The target is a DUF596 domain-containing protein from Moraxella.

Target sequence: MKQIELIIHTFLNRHFASELYFLWDDVWAVSENLIQPPCEEIIYDNETAFFLALELLFAQNYCRLITNDGNKEIDDEIAKMDAKQACQLLKDVWIGEEAMNKLDEENQYVGWWFRILCPYNIVHRYVDEDGEERWVLN

Starting nanobody (VHH), numbered sequentially: EVQLVESGGGLVQPGGSLTLSCAASGFTFSTYAMAWYRQAPGKKRELVAGINIGDITVYMDSVKGRFTISRDNAKNSVYLQMNSLRAEDTAVYYCAAYTTNPGLKEYWGQGTLVTVSS

All structures and binding outcomes here are computed predictions, and none has been tested experimentally.

## Round 1

Q: Val58Phe enlarges a CDR2 residue of the starting binder, which has no reliably modeled position on the target and so no assignable contacts. Is this variant predicted to be a stronger binder?

A: No, it is predicted to be weaker, and Val58 stays. Its placement is also uncertain, so contacts cannot explain the result.

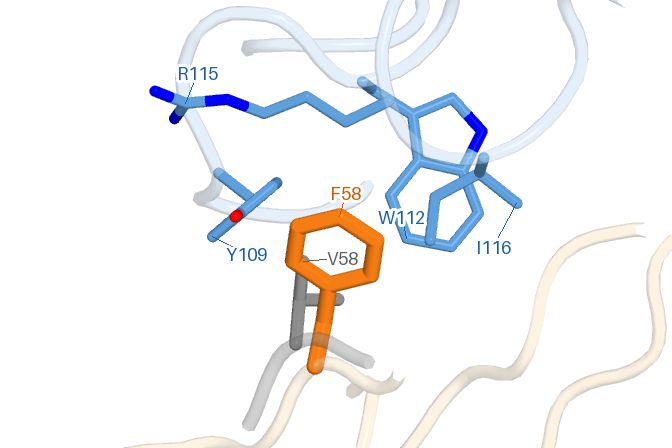
Val58Phe, with the old side chain gray, the new one orange, and target Tyr109, Trp112, Arg115 and Ile116 blue. Only one of the repeated predictions is pictured each time, with dashes for its possible hydrogen bonds; the text counts only contacts that most of the models share.

## Round 2

Q: The contacts of Leu104, in the binder's CDR3, are likewise unknown. Is the interaction likely to be reinforced by Leu104Val?

A: No, it is likely undermined, and leucine is kept. Valine has a shorter hydrophobic reach, but without a dependable model of the complex the cause remains open.

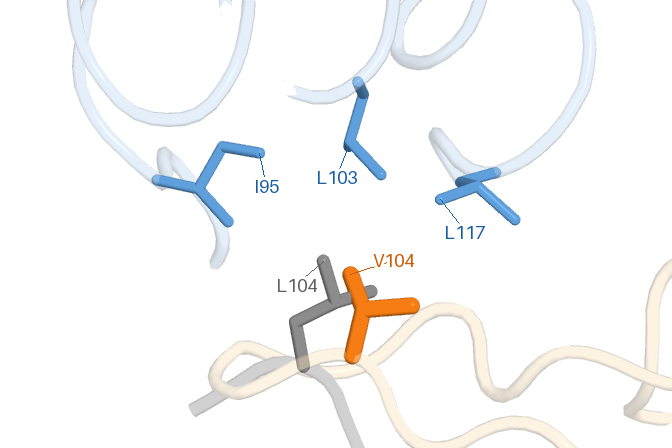
Leu104Val with target Ile95, Leu103 and Leu117.

## Round 3

Q: Ala33Phe adds an aromatic ring at a CDR1 position with no established contacts. In which direction, if any, does predicted binding move?

A: Downward, so alanine remains. The binder still cannot be placed with confidence, leaving no structural explanation.

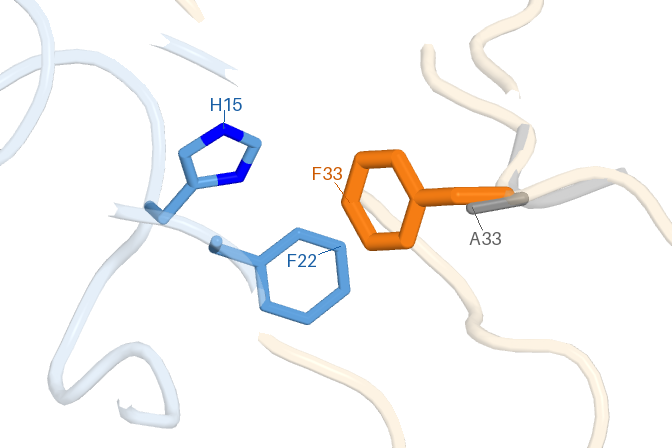
Ala33Phe with target His15 and Phe22, the old binder superimposed on the new pose.

## Round 4

Q: Binder Asn101, in CDR3, has no known partners either. Is Asn101Phe likely to strengthen binding?

A: Yes, predicted binding improves, and this variant becomes the parent sequence. The binder now adopts a definable position, although its Phe101 makes no consistent target contact. Exchanging an amide for an aromatic ring may influence the loop's shape, but direct contacts do not explain the gain.

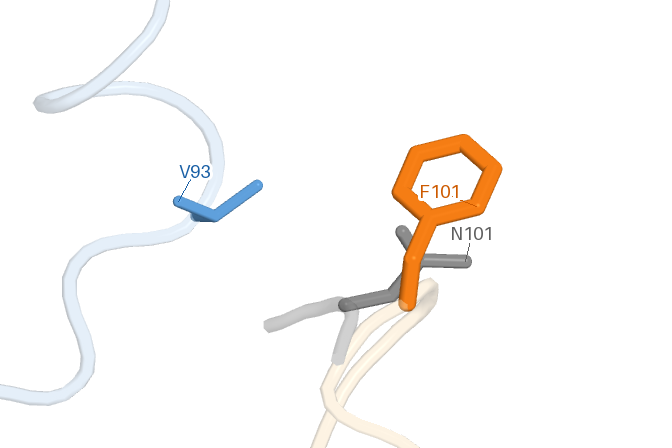
Asn101Phe with target Val93.

## Round 5

Q: In the parent sequence, CDR2 residue Asn52 hydrogen-bonds to the backbone of target Arg115 and rests against target Ile116. What does Asn52Trp do to predicted affinity?

A: It reduces it sharply, and the replacement is dropped. The model no longer settles on a binding position. The bulky indole probably cannot fit where the small amide approaches the target backbone.

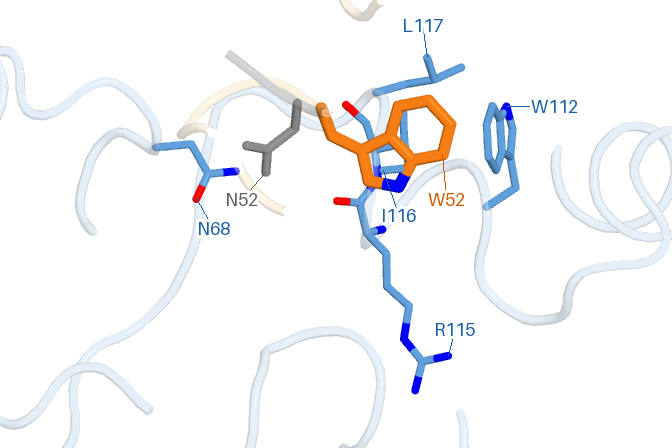
Asn52Trp, superimposed on the parent's pose, with target Asn68, Trp112, Arg115, Ile116 and Leu117.

## Round 6

Q: Asn52Asp keeps the size of the binder residue that meets target Arg115 and Ile116, but adds a negative charge. Is this variant expected to be a stronger binder?

A: No, it is expected to be much weaker, so Asn52 stays. The binder's placement becomes unreliable. Aspartate lacks the amide's hydrogen-bond donor and is costly to bury, suggesting that size alone is insufficient here.

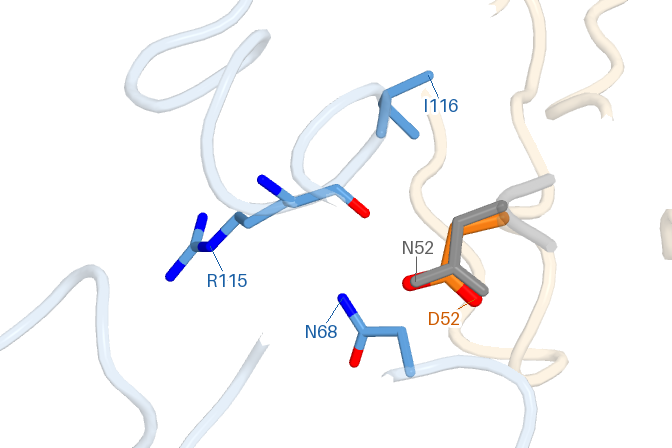
Asn52Asp with target Asn68, Arg115 and Ile116.

## Round 7

Q: Asn52Glu puts a longer, acidic side chain in place of the same binder amide, beside target Arg115 and Ile116. Is the interaction likely to be reinforced?

A: No, it is likely undermined severely, and the parent sequence stands. No convincing binding arrangement emerges. Like aspartate, glutamate may suffer from bringing a charge, and no donor, toward the target backbone.

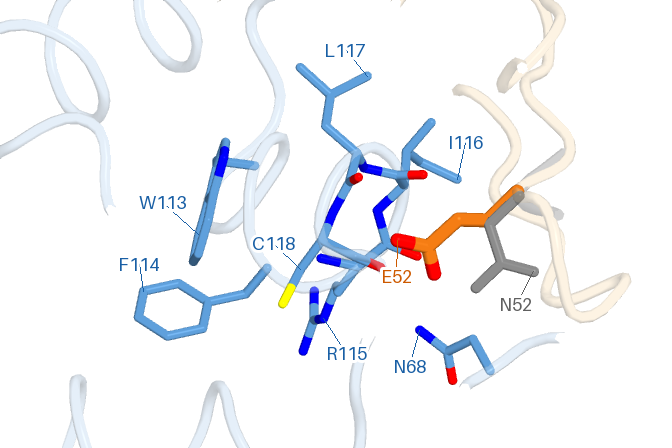
Asn52Glu, superimposed on the parent's pose, with target Asn68 and Trp113 through Cys118.

## Round 8

Q: Thr100, in the binder's CDR3, lies against target Trp113 and Leu117. For Thr100Met, what is the direction of any change in modeled binding?

A: Steeply downward, so threonine is retained. The variant has no trustworthy position on the target. Although methionine is chemically suited to hydrophobic neighbors, its longer, flexible chain may not fit this space.

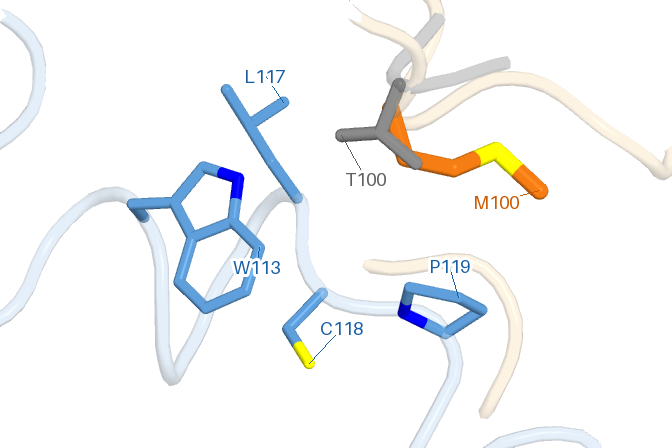
Thr100Met with target Trp113, Leu117, Cys118 and Pro119.

## Round 9

Q: Binder Thr57, in CDR2, makes no lasting contact with the target. Is Thr57Ala likely to strengthen binding?

A: Yes, stronger binding is predicted, and Ala57 joins Phe101 in the parent sequence. Alanine makes no lasting contact either, so the benefit may be indirect, perhaps through the conformation of CDR2.

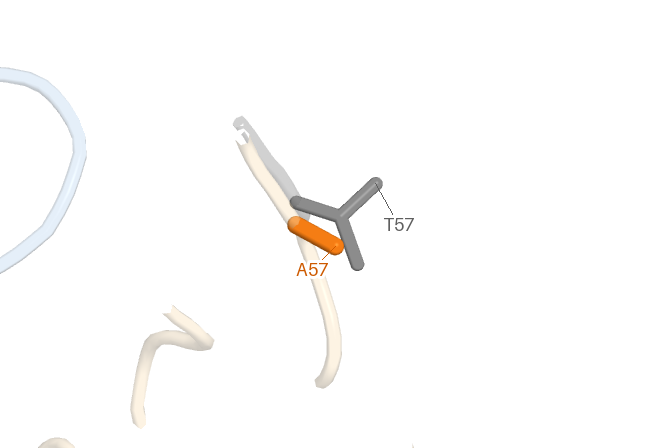
Thr57Ala, with no target residue near enough to draw.

## Round 10

Q: Binder Ile51, in CDR2, only grazes target Ile116. What does Ile51Ser do to computed affinity?

A: It reduces it, and isoleucine stays. Serine still grazes target Ile116, but neighboring binder Asn52 loses its hydrogen bond to the target Arg115 backbone. The larger hydrophobic side chain may brace the loop and hold that neighbor in place.

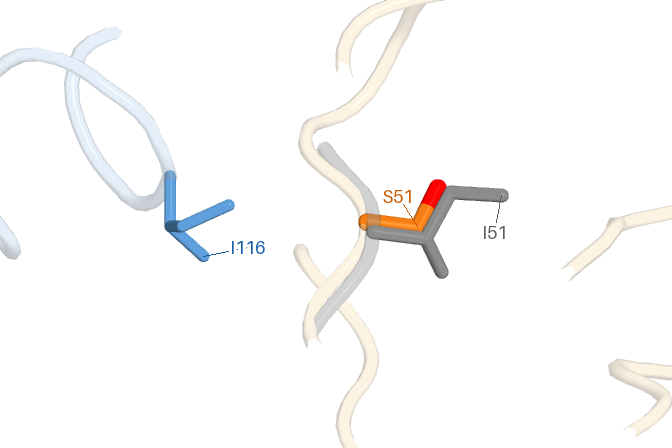
Ile51Ser with target Ile116.

## Round 11

Q: In the current parent sequence, Thr100 sits against target Leu117. Thr100Val swaps its hydroxyl for a methyl group. Is this variant predicted to be a stronger binder?

A: Yes, it is predicted to be stronger, and Val100 is carried forward. Valine contacts target Val93 as well as Leu117, although binder Phe101 loses a contact it had by now acquired with target Asp92. Keeping threonine's compact, branched shape while removing its polarity probably suits this hydrophobic patch.

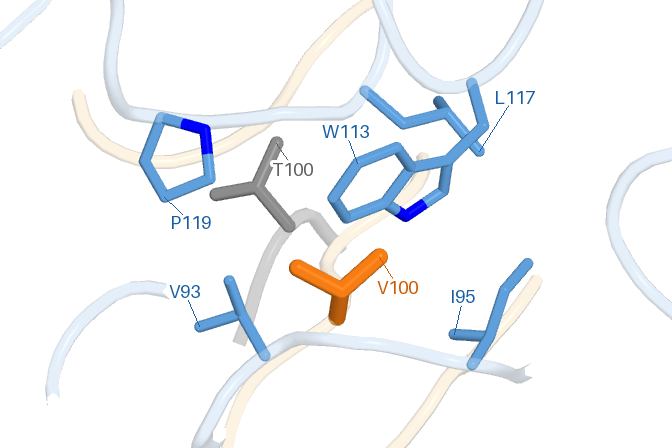
Thr100Val with target Val93, Ile95, Trp113, Leu117 and Pro119.

## Round 12

Q: Gly54, in the binder's CDR2, brushes target loop residues Asn68 and Asp69. Is the interaction likely to be reinforced by Gly54Thr?

A: No, it is likely undermined badly, and glycine is kept. The complex can no longer be modeled with confidence. A branched side chain may crowd the target loop or prevent a backbone turn that glycine allows.

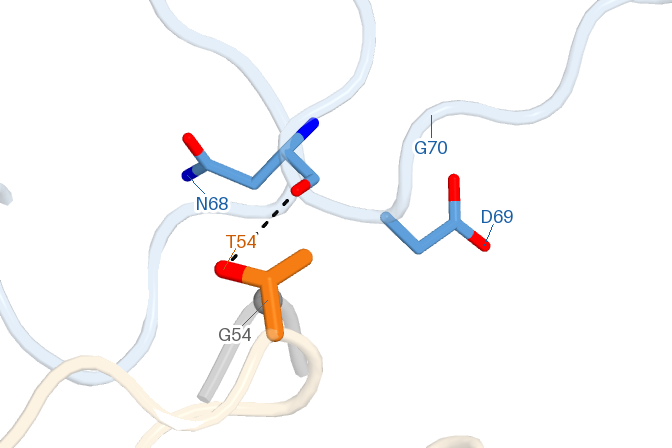
Gly54Thr with target Asn68, Asp69 and Gly70.

## Round 13

Q: Binder Asn52 still hydrogen-bonds to the target Arg115 backbone and contacts target Ile116. With the smaller, uncharged replacement Asn52Ser, which way does predicted binding move, if at all?

A: Downward, so asparagine remains. Serine keeps the contact with target Ile116 but loses the hydrogen bond, while binder Val100 gains a contact with target Ile95. Serine may be too short to reach the backbone, yet less disruptive than a bulky or charged residue.

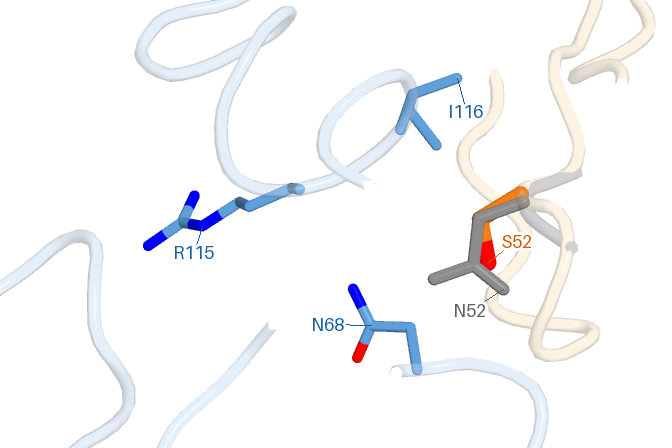
Asn52Ser with target Asn68, Arg115 and Ile116.

## Round 14

Q: Binder Ile56, in CDR2, makes only glancing contact with target Ile116. Is Ile56Ser likely to strengthen binding?

A: Yes, predicted binding improves, and Ser56 enters the parent sequence. The contact remains glancing, so it does not account for the gain. A small polar residue may be more comfortable at a position where isoleucine buries little target surface.

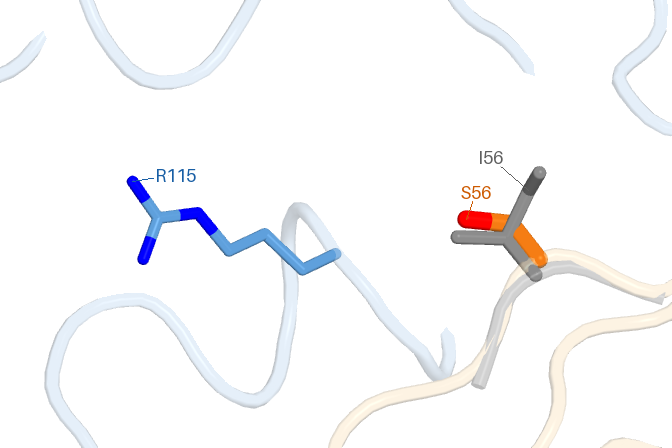
Ile56Ser with target Arg115.

## Round 15

Q: Binder Val100 nestles against target Val93 and Leu117. What does Val100Trp do to expected affinity?

A: It reduces it greatly, and valine stays. Tryptophan touches target Val93 and Pro119 but gives up target Leu117, and binder Phe101 loses the contact it had with target Val93. As with methionine, the side chain is probably too long for the site.

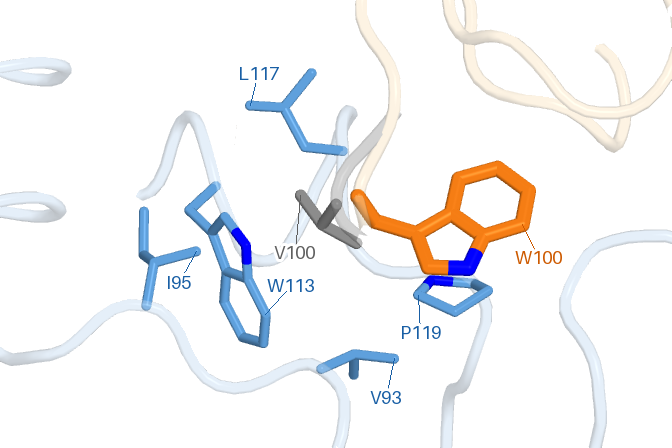
Val100Trp with target Val93, Ile95, Trp113, Leu117 and Pro119.

## Round 16

Q: Asp55Ser removes a negative charge from a CDR2 residue with no persistent target contact. Is this variant predicted to be a stronger binder?

A: No, it is predicted to bind about as well, and the parent sequence keeps Asp55. Serine also finds no regular partner, suggesting that this charge matters little.

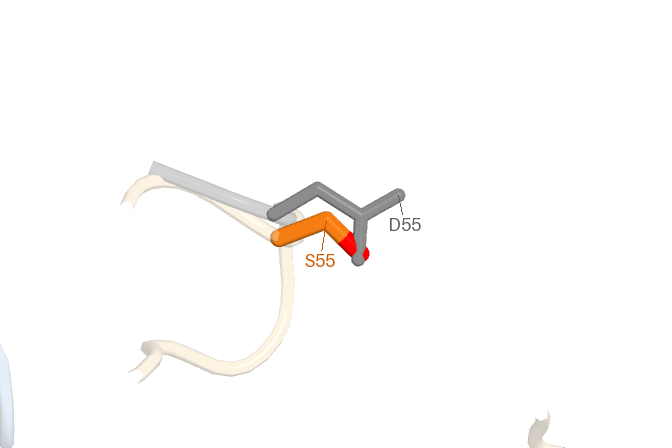
Asp55Ser, with no target residue near enough to draw.

## The final design

The best design combines Ile56Ser, Thr57Ala, Thr100Val and Asn101Phe. It is predicted to bind far better than the starting nanobody, with moderate confidence in the modeled interface.

Final sequence: EVQLVESGGGLVQPGGSLTLSCAASGFTFSTYAMAWYRQAPGKKRELVAGINIGDSAVYMDSVKGRFTISRDNAKNSVYLQMNSLRAEDTAVYYCAAYTVFPGLKEYWGQGTLVTVSS

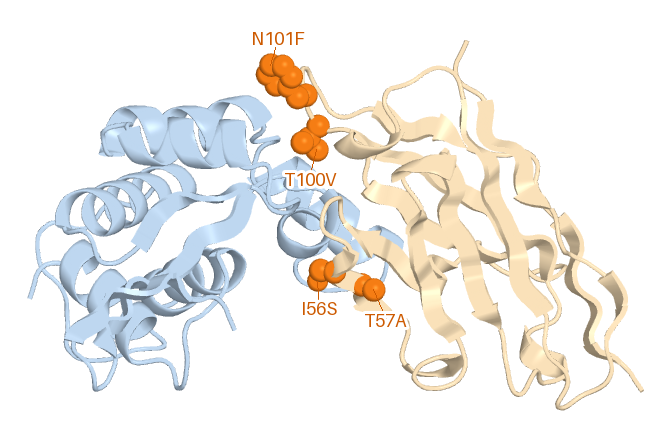
The whole final complex, with the target pale blue, the binder pale orange, and side chains that differ from the start as orange spheres.

## What the target favors

The predictions favor a largely hydrophobic interface around the target's helical residues Trp112, Ile116 and Leu117. Binder Ala33 meets target Ile116 and Leu117, binder Val58 meets target Tyr109, Trp112 and Ile116, and binder Ala35 and Leu47 also cover target Trp112. Binder Tyr37 adds a hydrogen bond to target Asn107, while binder Ile53 lies against target Asn68, Asp69 and Pro119.

In CDR3, the models favor a compact, nonpolar valine at position 100, against target Val93 and Leu117, and phenylalanine over asparagine at 101, which ends up against target Val93. Binder Tyr98 and Leu104 extend this surface onto target Leu117 and Ile95, respectively.

In CDR2, they favor isoleucine at 51, glycine at 54, small residues at 56 and 57, and asparagine at 52. That neutral amide outperforms every alternative tried, although in the final model it shows only packing against target Ile116, without the earlier hydrogen bond.

The predictions argue most strongly against bulk or negative charge at binder position 52, threonine at 54, and long or bulky side chains at 100. Phenylalanine at 33 or 58 and valine at 104 are also disfavored, though these were tried only before the binder had a dependable position on the target.